The target was the tRNA (N6-threonylcarbamoyladenosine(37)-N6)-methyltransferase TrmO from Kosmotoga sp.

Target sequence: MKFEIRPIGIVYSPFKEKSSAPPQVRYSLQAKATVEIYPDYIEGINDLERFEHIIILSYLHRSNGYSLMTVPRTDSIKRGLFSTRSPNRPNPVALSVTKLIEINNNILYIQGIDLIDGTPIIDIKPYIKEIECI

Starting minibinder: GDDDDDDAEIAALAAAVREILELYEENGGELTDEQLDALRKKLLPSMDYRDDPALSALIKSVAAVIARVQTRRYERRRQ

Here is the predicted structure of the unmutated complex.
């Protein structure tokens, strides 16, 4: 079974190449970026400004290949891929929780993102602490 | 000090953004890919000063221009 996923927007960030990206999520907490939502999906961001934080699902379009056993950045031994947050996956989908600073027209101003410039966005969800934190 | 440096940067960002917005108007609501990318590149540093009333207004104008250009390009691809 195969299914299609369509991008709904694109990230513009200061991180142009892998060497520009911060090595850890906590260093990206200050990084600001914009997300432009494509015209067909603009109505879908209505009322999103109610939330201080949002979840961004993106496709890591520069990821190439994967191994089901890999060495994660925070460890020195091979682990099963799905017990890691390695970007090289069968479906290289990234989950980012970002601060939503402001929305103007089809542009979201966000903070706390480590995505490379040009990364396509496939979905957005509100971050709801009572749902997301166990 | 730091306030004087911020004022200079705010003025420079505002001037650069206004120049592109003037081209947008002169070109009948069109921008080249290069001009659109330049506008985007000024938008991010302007976010550091989004509380400044002059840049706040320009940021909103930039967002509206980007939206209009993107909508026009999207509609052309569908034709």
């Amino acid at each position: 079974m195969k299914f299609e996923i369509r991008p709904i927007g694109i990230v513009y960030s200061p991180f142009k190449e892998k060497s520009s990206a911060p090595p850890q999520v906590r260093y990206s907490l200050q990084a600001k970026a914009t997300v432009e939502i494509y015209p067909d999906y603009i109505e879908g961001i209505n009322d999103l400004e109610r939330f201080e934080h949002i979840i961004i699902l993106s496709y890591l379009h520069r990821s190439n290949g994967y191994s089901l056993m890999t060495v994660p950045r925070t460890d020195s031994i091979k682990r099963g891929l799905f017990s890691t947050r390695s970007p090289n996956r069968p479906n290289p989908v990234a989950l980012s929780v970002t601060k939503l600073i402001e929305i103007n027209n089809n542009i979201l101003y966000i903070q706390g993102i480590d995505l490379i410039d040009g990364t396509p966005i496939i979905d957005i969800k509100p971050y709801i602490k009572e749902i997301e934190c166990i | 000090g730091d306030d004087d440096d911020d004022d200079a940067e705010i003025a420079a960002l505002a001037a650069a953004v206004r120049e592109i917005l003037e081209l947008y108007e002169e070109n009948g609501g069109e921008l080249t890919d290069e001009q659109l990318d330049a506008l985007r590149k000024k938008l991010l540093p302007s976010m550091d000063y989004r509380d400044d009333p002059a840049l706040s207004a320009l940021i909103k104008s930039v967002a509206a221009v980007i939206a209009r250009v993107q909508t026009r390009r999207y509609e052309r691809r569908r034709q």

All structures and outcomes here were computed, and none was measured in a lab.

The first mutant, carrying A54S and A67S, was predicted to bind about as well as the starting design. Binder position 54 had no lasting contact with the target, and at 67, in helix 3, serine only grazed target N105 and N106, as alanine had. The starting design remained the running best.

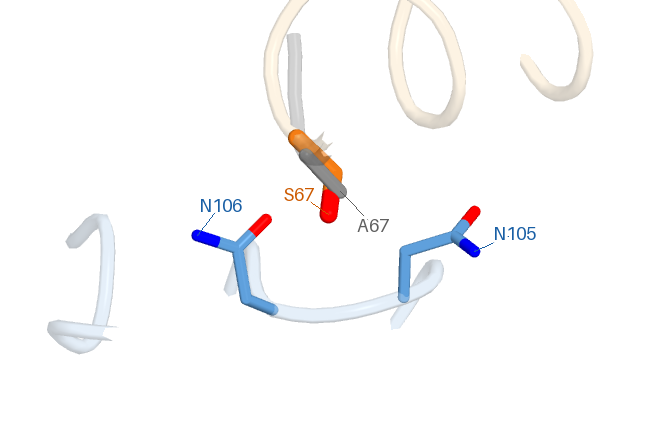
A67S beside target N105 and N106, with the old side chain gray, the new one orange and target residues blue. These views use one predicted model apiece and draw its polar contacts as dashes; only those that persist from model to model count as bonds in the text.

With R50I, K60R and A63F, predicted affinity fell sharply, and no reliable complex emerged. Binder A63 had rested against target N104, while R50 and K60 only skimmed the surface around target E102. Phenylalanine may have been too bulky for position 63, though the edits were not separated.

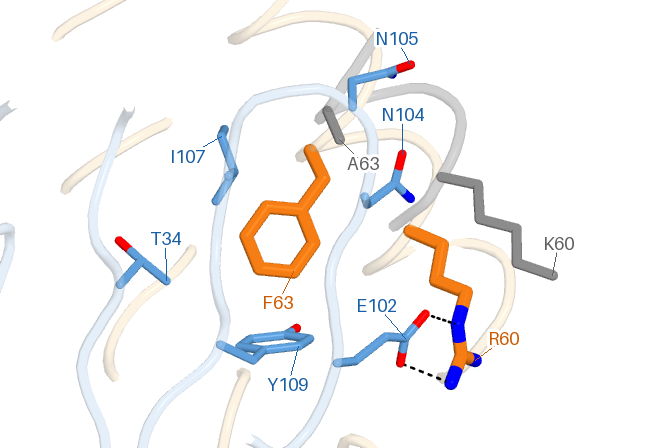
A63F and K60R near target E102, N104, N105, I107 and Y109.

The Q70T mutant bound the target better in the prediction. Glutamine in helix 3 had hydrogen-bonded to target E36, whereas the shorter threonine only brushed target E36, P39 and N106. That bond was evidently dispensable, but the contacts did not explain the gain. Q70T was carried forward.

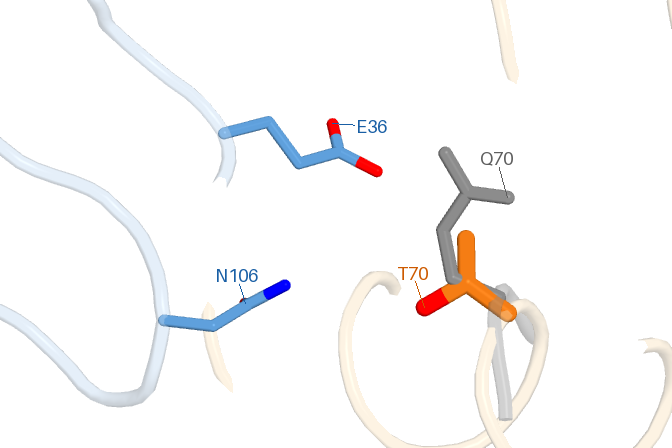
Q70T with target E36 and N106.

When R40K, A67D and Y74R were introduced, modelled binding weakened greatly, leaving no trustworthy placement. Binder R40, in helix 2, had packed against and hydrogen-bonded to target Y12 while forming a salt bridge with target E36. Lysine keeps the charge but lacks arginine's flat, hydrogen-bonding tip. Losing the Y74 ring from target P39 and D40, or adding an acid at 67, could also have contributed.

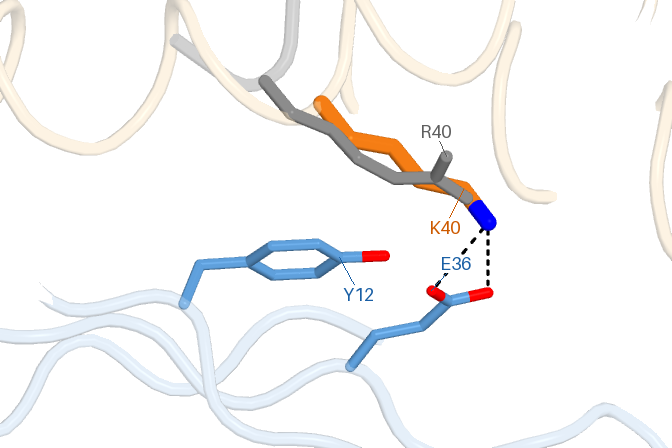
R40K with target Y12 and E36.

For the mutant with E25K, M47L and A63P, binding was expected to drop far below the running best. The complex could not be modelled with confidence. Binder E25 lay off the interface, but M47 had leaned on target E102 and Y109, and A63 on target N104. Proline in the middle of helix 3 was a likely culprit, since it interrupts backbone hydrogen bonding.

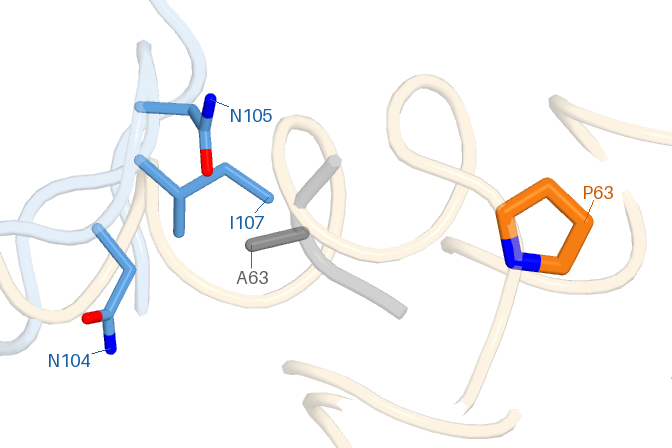
A63P laid onto the earlier pose, near target N104, N105 and I107.

A67P alone made a much weaker predicted binder, with no dependable pose. Alanine had only light contact with target N105 and N106, and serine had been tolerated, so the damage probably came from distorting helix 3.

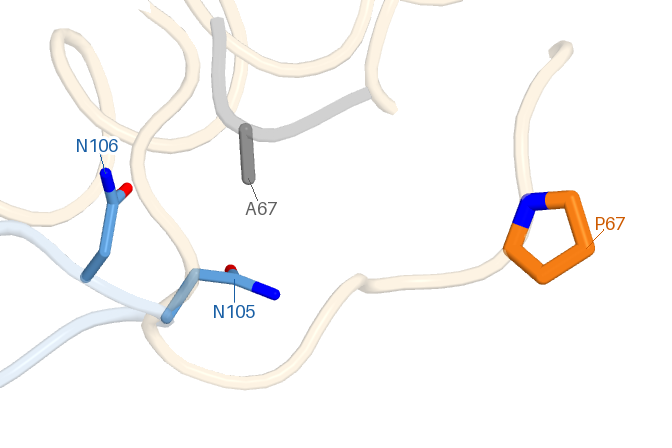
A67P laid onto the earlier pose, beside target N105 and N106.

As a result of K42F and L44A, computed affinity decreased. Binder position 42 stayed clear of the target either way. L44, in helix 2, had nestled among target S13, K32, A33 and Y109, whereas alanine hardly reached the surface. The lost hydrophobic packing was the likelier cause.

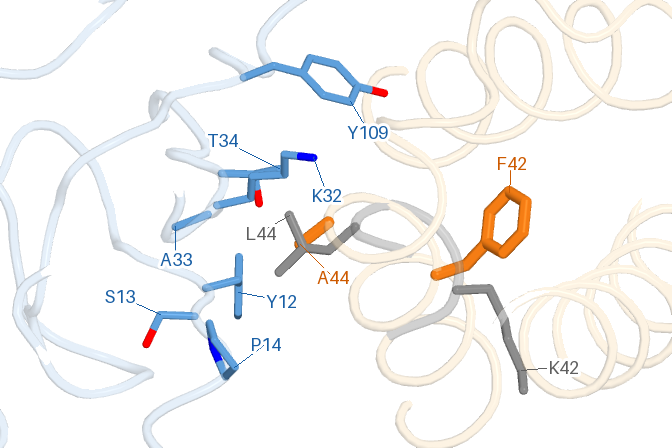
L44A and K42F, with target Y12, S13, K32, A33 and Y109.

The mutant combining D33E, R68A and T70V bound worse in the model. Binder positions 33 and 68 made no persistent contact before or after. Valine at 70 packed against target P39, but binder L44 lost touch with target K32 and Y109. Threonine's hydroxyl may have suited the polar surroundings better, though the cause remained unclear.

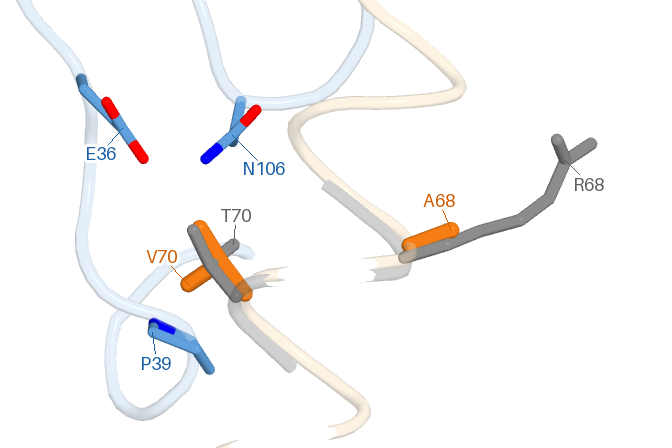
T70V and R68A, with target E36, P39 and N106.

Introducing R40E and R50P was predicted to weaken binding severely, and no credible complex formed. Both arginines had made salt bridges in the running best: R40 with target E36, and R50, in the loop after helix 2, with target E102. Glutamate at 40 would face a like charge, and proline at 50 could offer no charge at all.

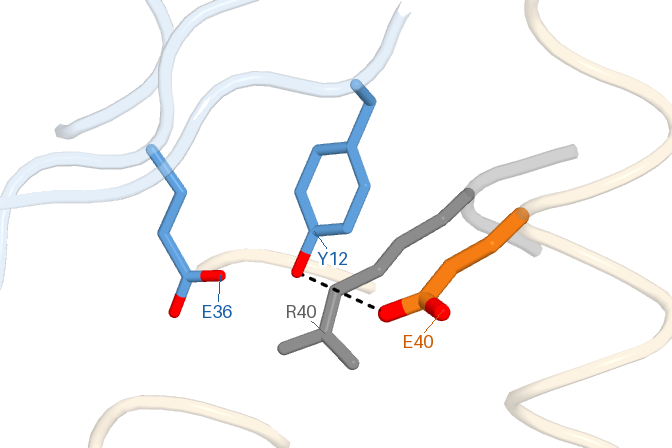
R40E with target Y12 and E36.

With K41Y and T71V, binding was expected to rise far above the running best. Binder K41 had made no stable contact, but tyrosine packed against target Y12 and D117 and hydrogen-bonded to D117. Valine at 71 settled onto target P39, which threonine had only grazed. Nearby, binder M47 gained a backbone hydrogen bond with target K32. Both edits plausibly helped by covering more surface, and both were kept.

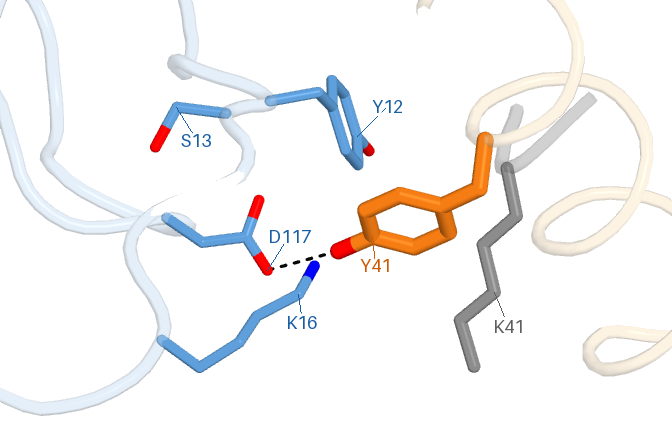
K41Y with target Y12, S13, K16 and D117.

The L44Y, A63L and A64H mutant was a far weaker binder by prediction. Tyrosine at 44 left target Y12 and S13 and lay against target K32, A33, T34 and Y109. Leucine at 63 moved from target N104 to E102 and Y109, and position 64 lost its backbone hydrogen bond with target N105. Binder Y41 also came off target Y12. The larger side chains seemed to have pushed the helices out of their seat.

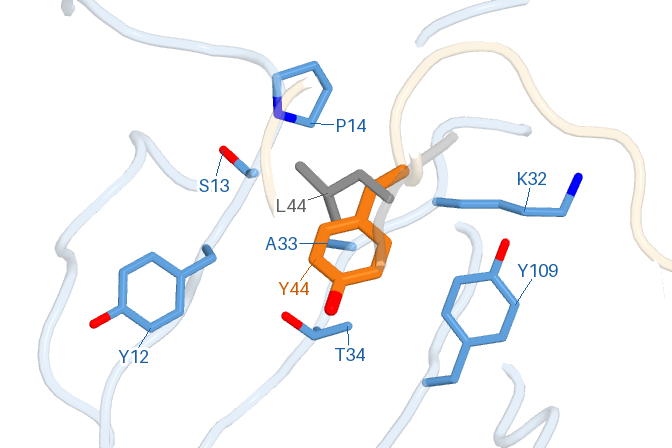
L44Y with target Y12, S13, K32, A33, T34 and Y109.

After L43M, K60P and I66L, predicted affinity plunged, and the binder's placement became uncertain. Binder L43 had packed on target I107, while K60 and I66 made only glancing contacts. A proline in helix 3 was again suspect, although reshaping the side chains near target I107 may have mattered too.

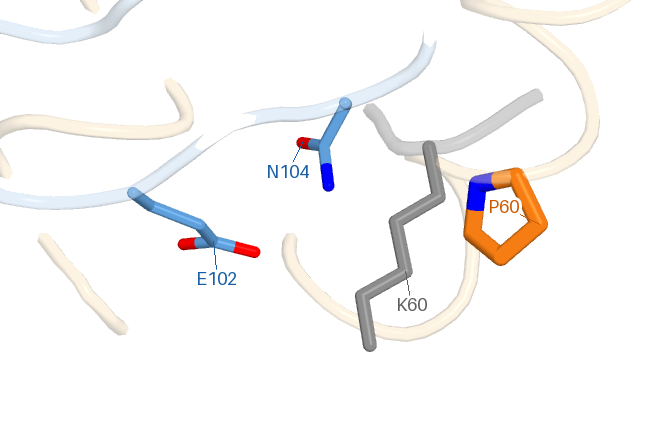
K60P laid onto the earlier pose, near target E102 and N104.

The mutant with R50Y, A63K and R78L bound much worse in the prediction, which gave no reliable pose. Binder R78 had been away from the target. Tyrosine at 50 could not replace the salt bridge to target E102, and lysine may have crowded the spot where A63 met target N104.

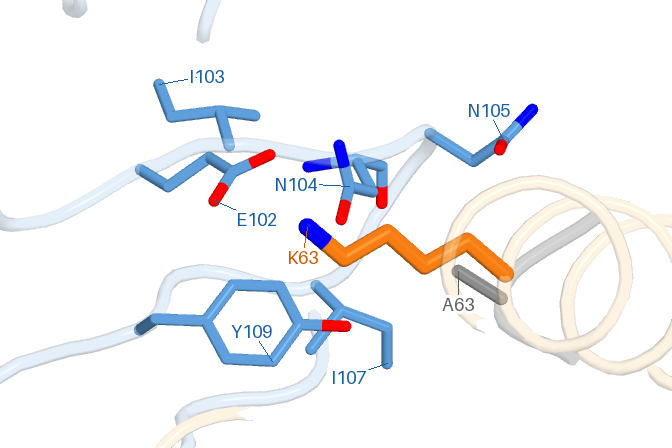
A63K laid onto the earlier pose, near target E102, N104, I107 and Y109.

When R40K and K60T went in, computed binding deteriorated sharply, with no convincing complex. Binder K60 had only skirted target E102, N104 and N105, so suspicion fell mainly on the loss of R40's hold on target Y12 and E36. Positive charge alone seemed insufficient there, although threonine may also have destabilized helix 3.

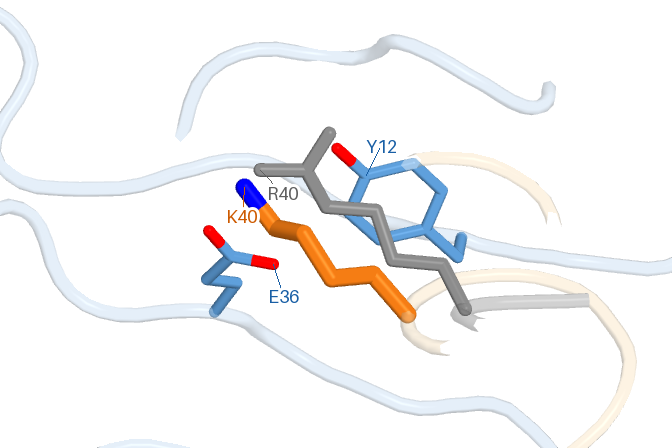
R40K laid onto the earlier pose, with target Y12 and E36.

For L44E with A63P, binding was expected to fall well below the running best, and the model found no secure placement. Glutamate would put a charge where leucine had been tucked against target Y12, S13 and A33, while proline would strain helix 3 beside target N104. Either could have sufficed.

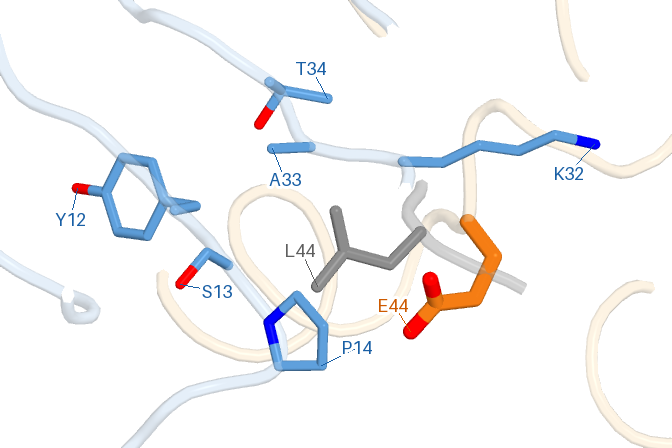
L44E laid onto the earlier pose, with target Y12, S13, K32 and A33.

The D48Y, A67Q and Y74H mutant was a stronger predicted binder than the running best. At 48, a salt bridge with target K32 gave way to tyrosine packing on target Y27 and K32. Alanine at 67 had rested on target N105, but glutamine also reached target I42 and N106 and hydrogen-bonded to the N106 backbone. Histidine at 74 kept the packing on target P39 and D40 and added a hydrogen bond to D40. Binder E9, in helix 1, also gained a salt bridge with target R26. The credit could not be divided, and all three edits were kept.

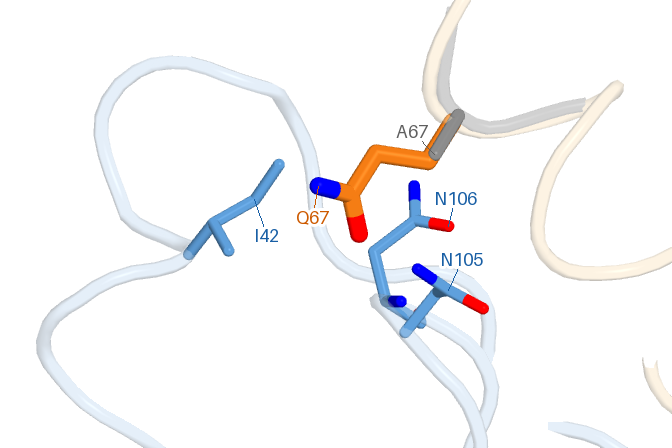
A67Q with target I42, N105 and N106.

As a result of A64Y, predicted affinity dropped steeply, and no dependable complex remained. The backbone of binder A64 had hydrogen-bonded to target N105. That bond required a close approach, which a bulky ring probably blocked, consistent with its loss in the mutant containing A64H.

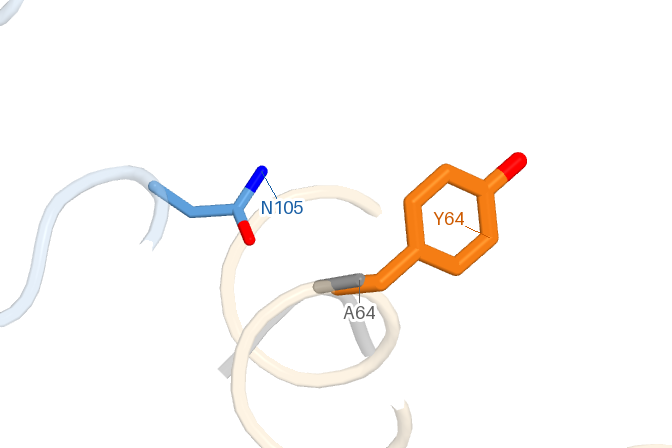
A64Y laid onto the earlier pose, beside target N105.

The best design overall carried K41Y, D48Y, A67Q, Q70T, T71V and Y74H. It was predicted, with a confidently modelled interface, to bind far better than the starting design.

Final sequence: GDDDDDDAEIAALAAAVREILELYEENGGELTDEQLDALRYKLLPSMYYRDDPALSALIKSVAAVIQRVTVRRHERRRQ

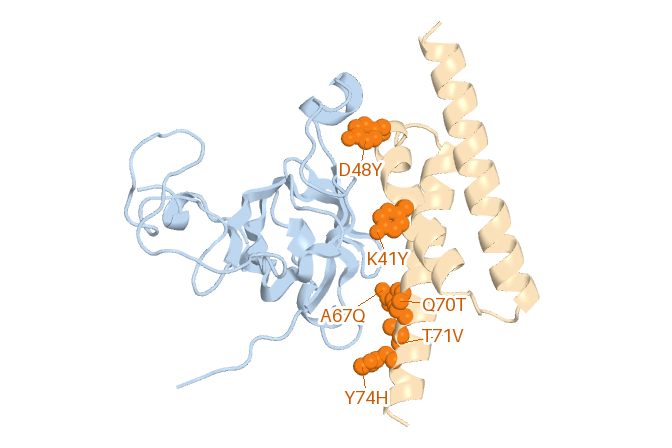
The final complex, with the target pale blue, the binder pale orange and side chains differing from the start as orange spheres.

The predictions favored a binder that gripped this target with helices 2 and 3. On helix 2, they favored arginine at 40 for target Y12 and E36, tyrosine at 41 for target Y12 and D117, and leucine at 44 for target Y12, S13 and A33. Methionine at 47 and tyrosine at 48 flanked target K32, and arginine at 50 paired with target E102.

On helix 3, they favored small residues at 63 and 64 against target N104 and N105, glutamine at 67 for the target N106 backbone, and threonine at 70. Valine at 71 and histidine at 74 suited the target's P39–D40 loop.

The predictions disfavored proline in helix 3, bulk at 63 or 64, replacing R40, R50 or K60, and shrinking, enlarging or charging position 44. Only Q70T, A67P and A64Y were tried alone, so the other preferences were inferred from combined edits.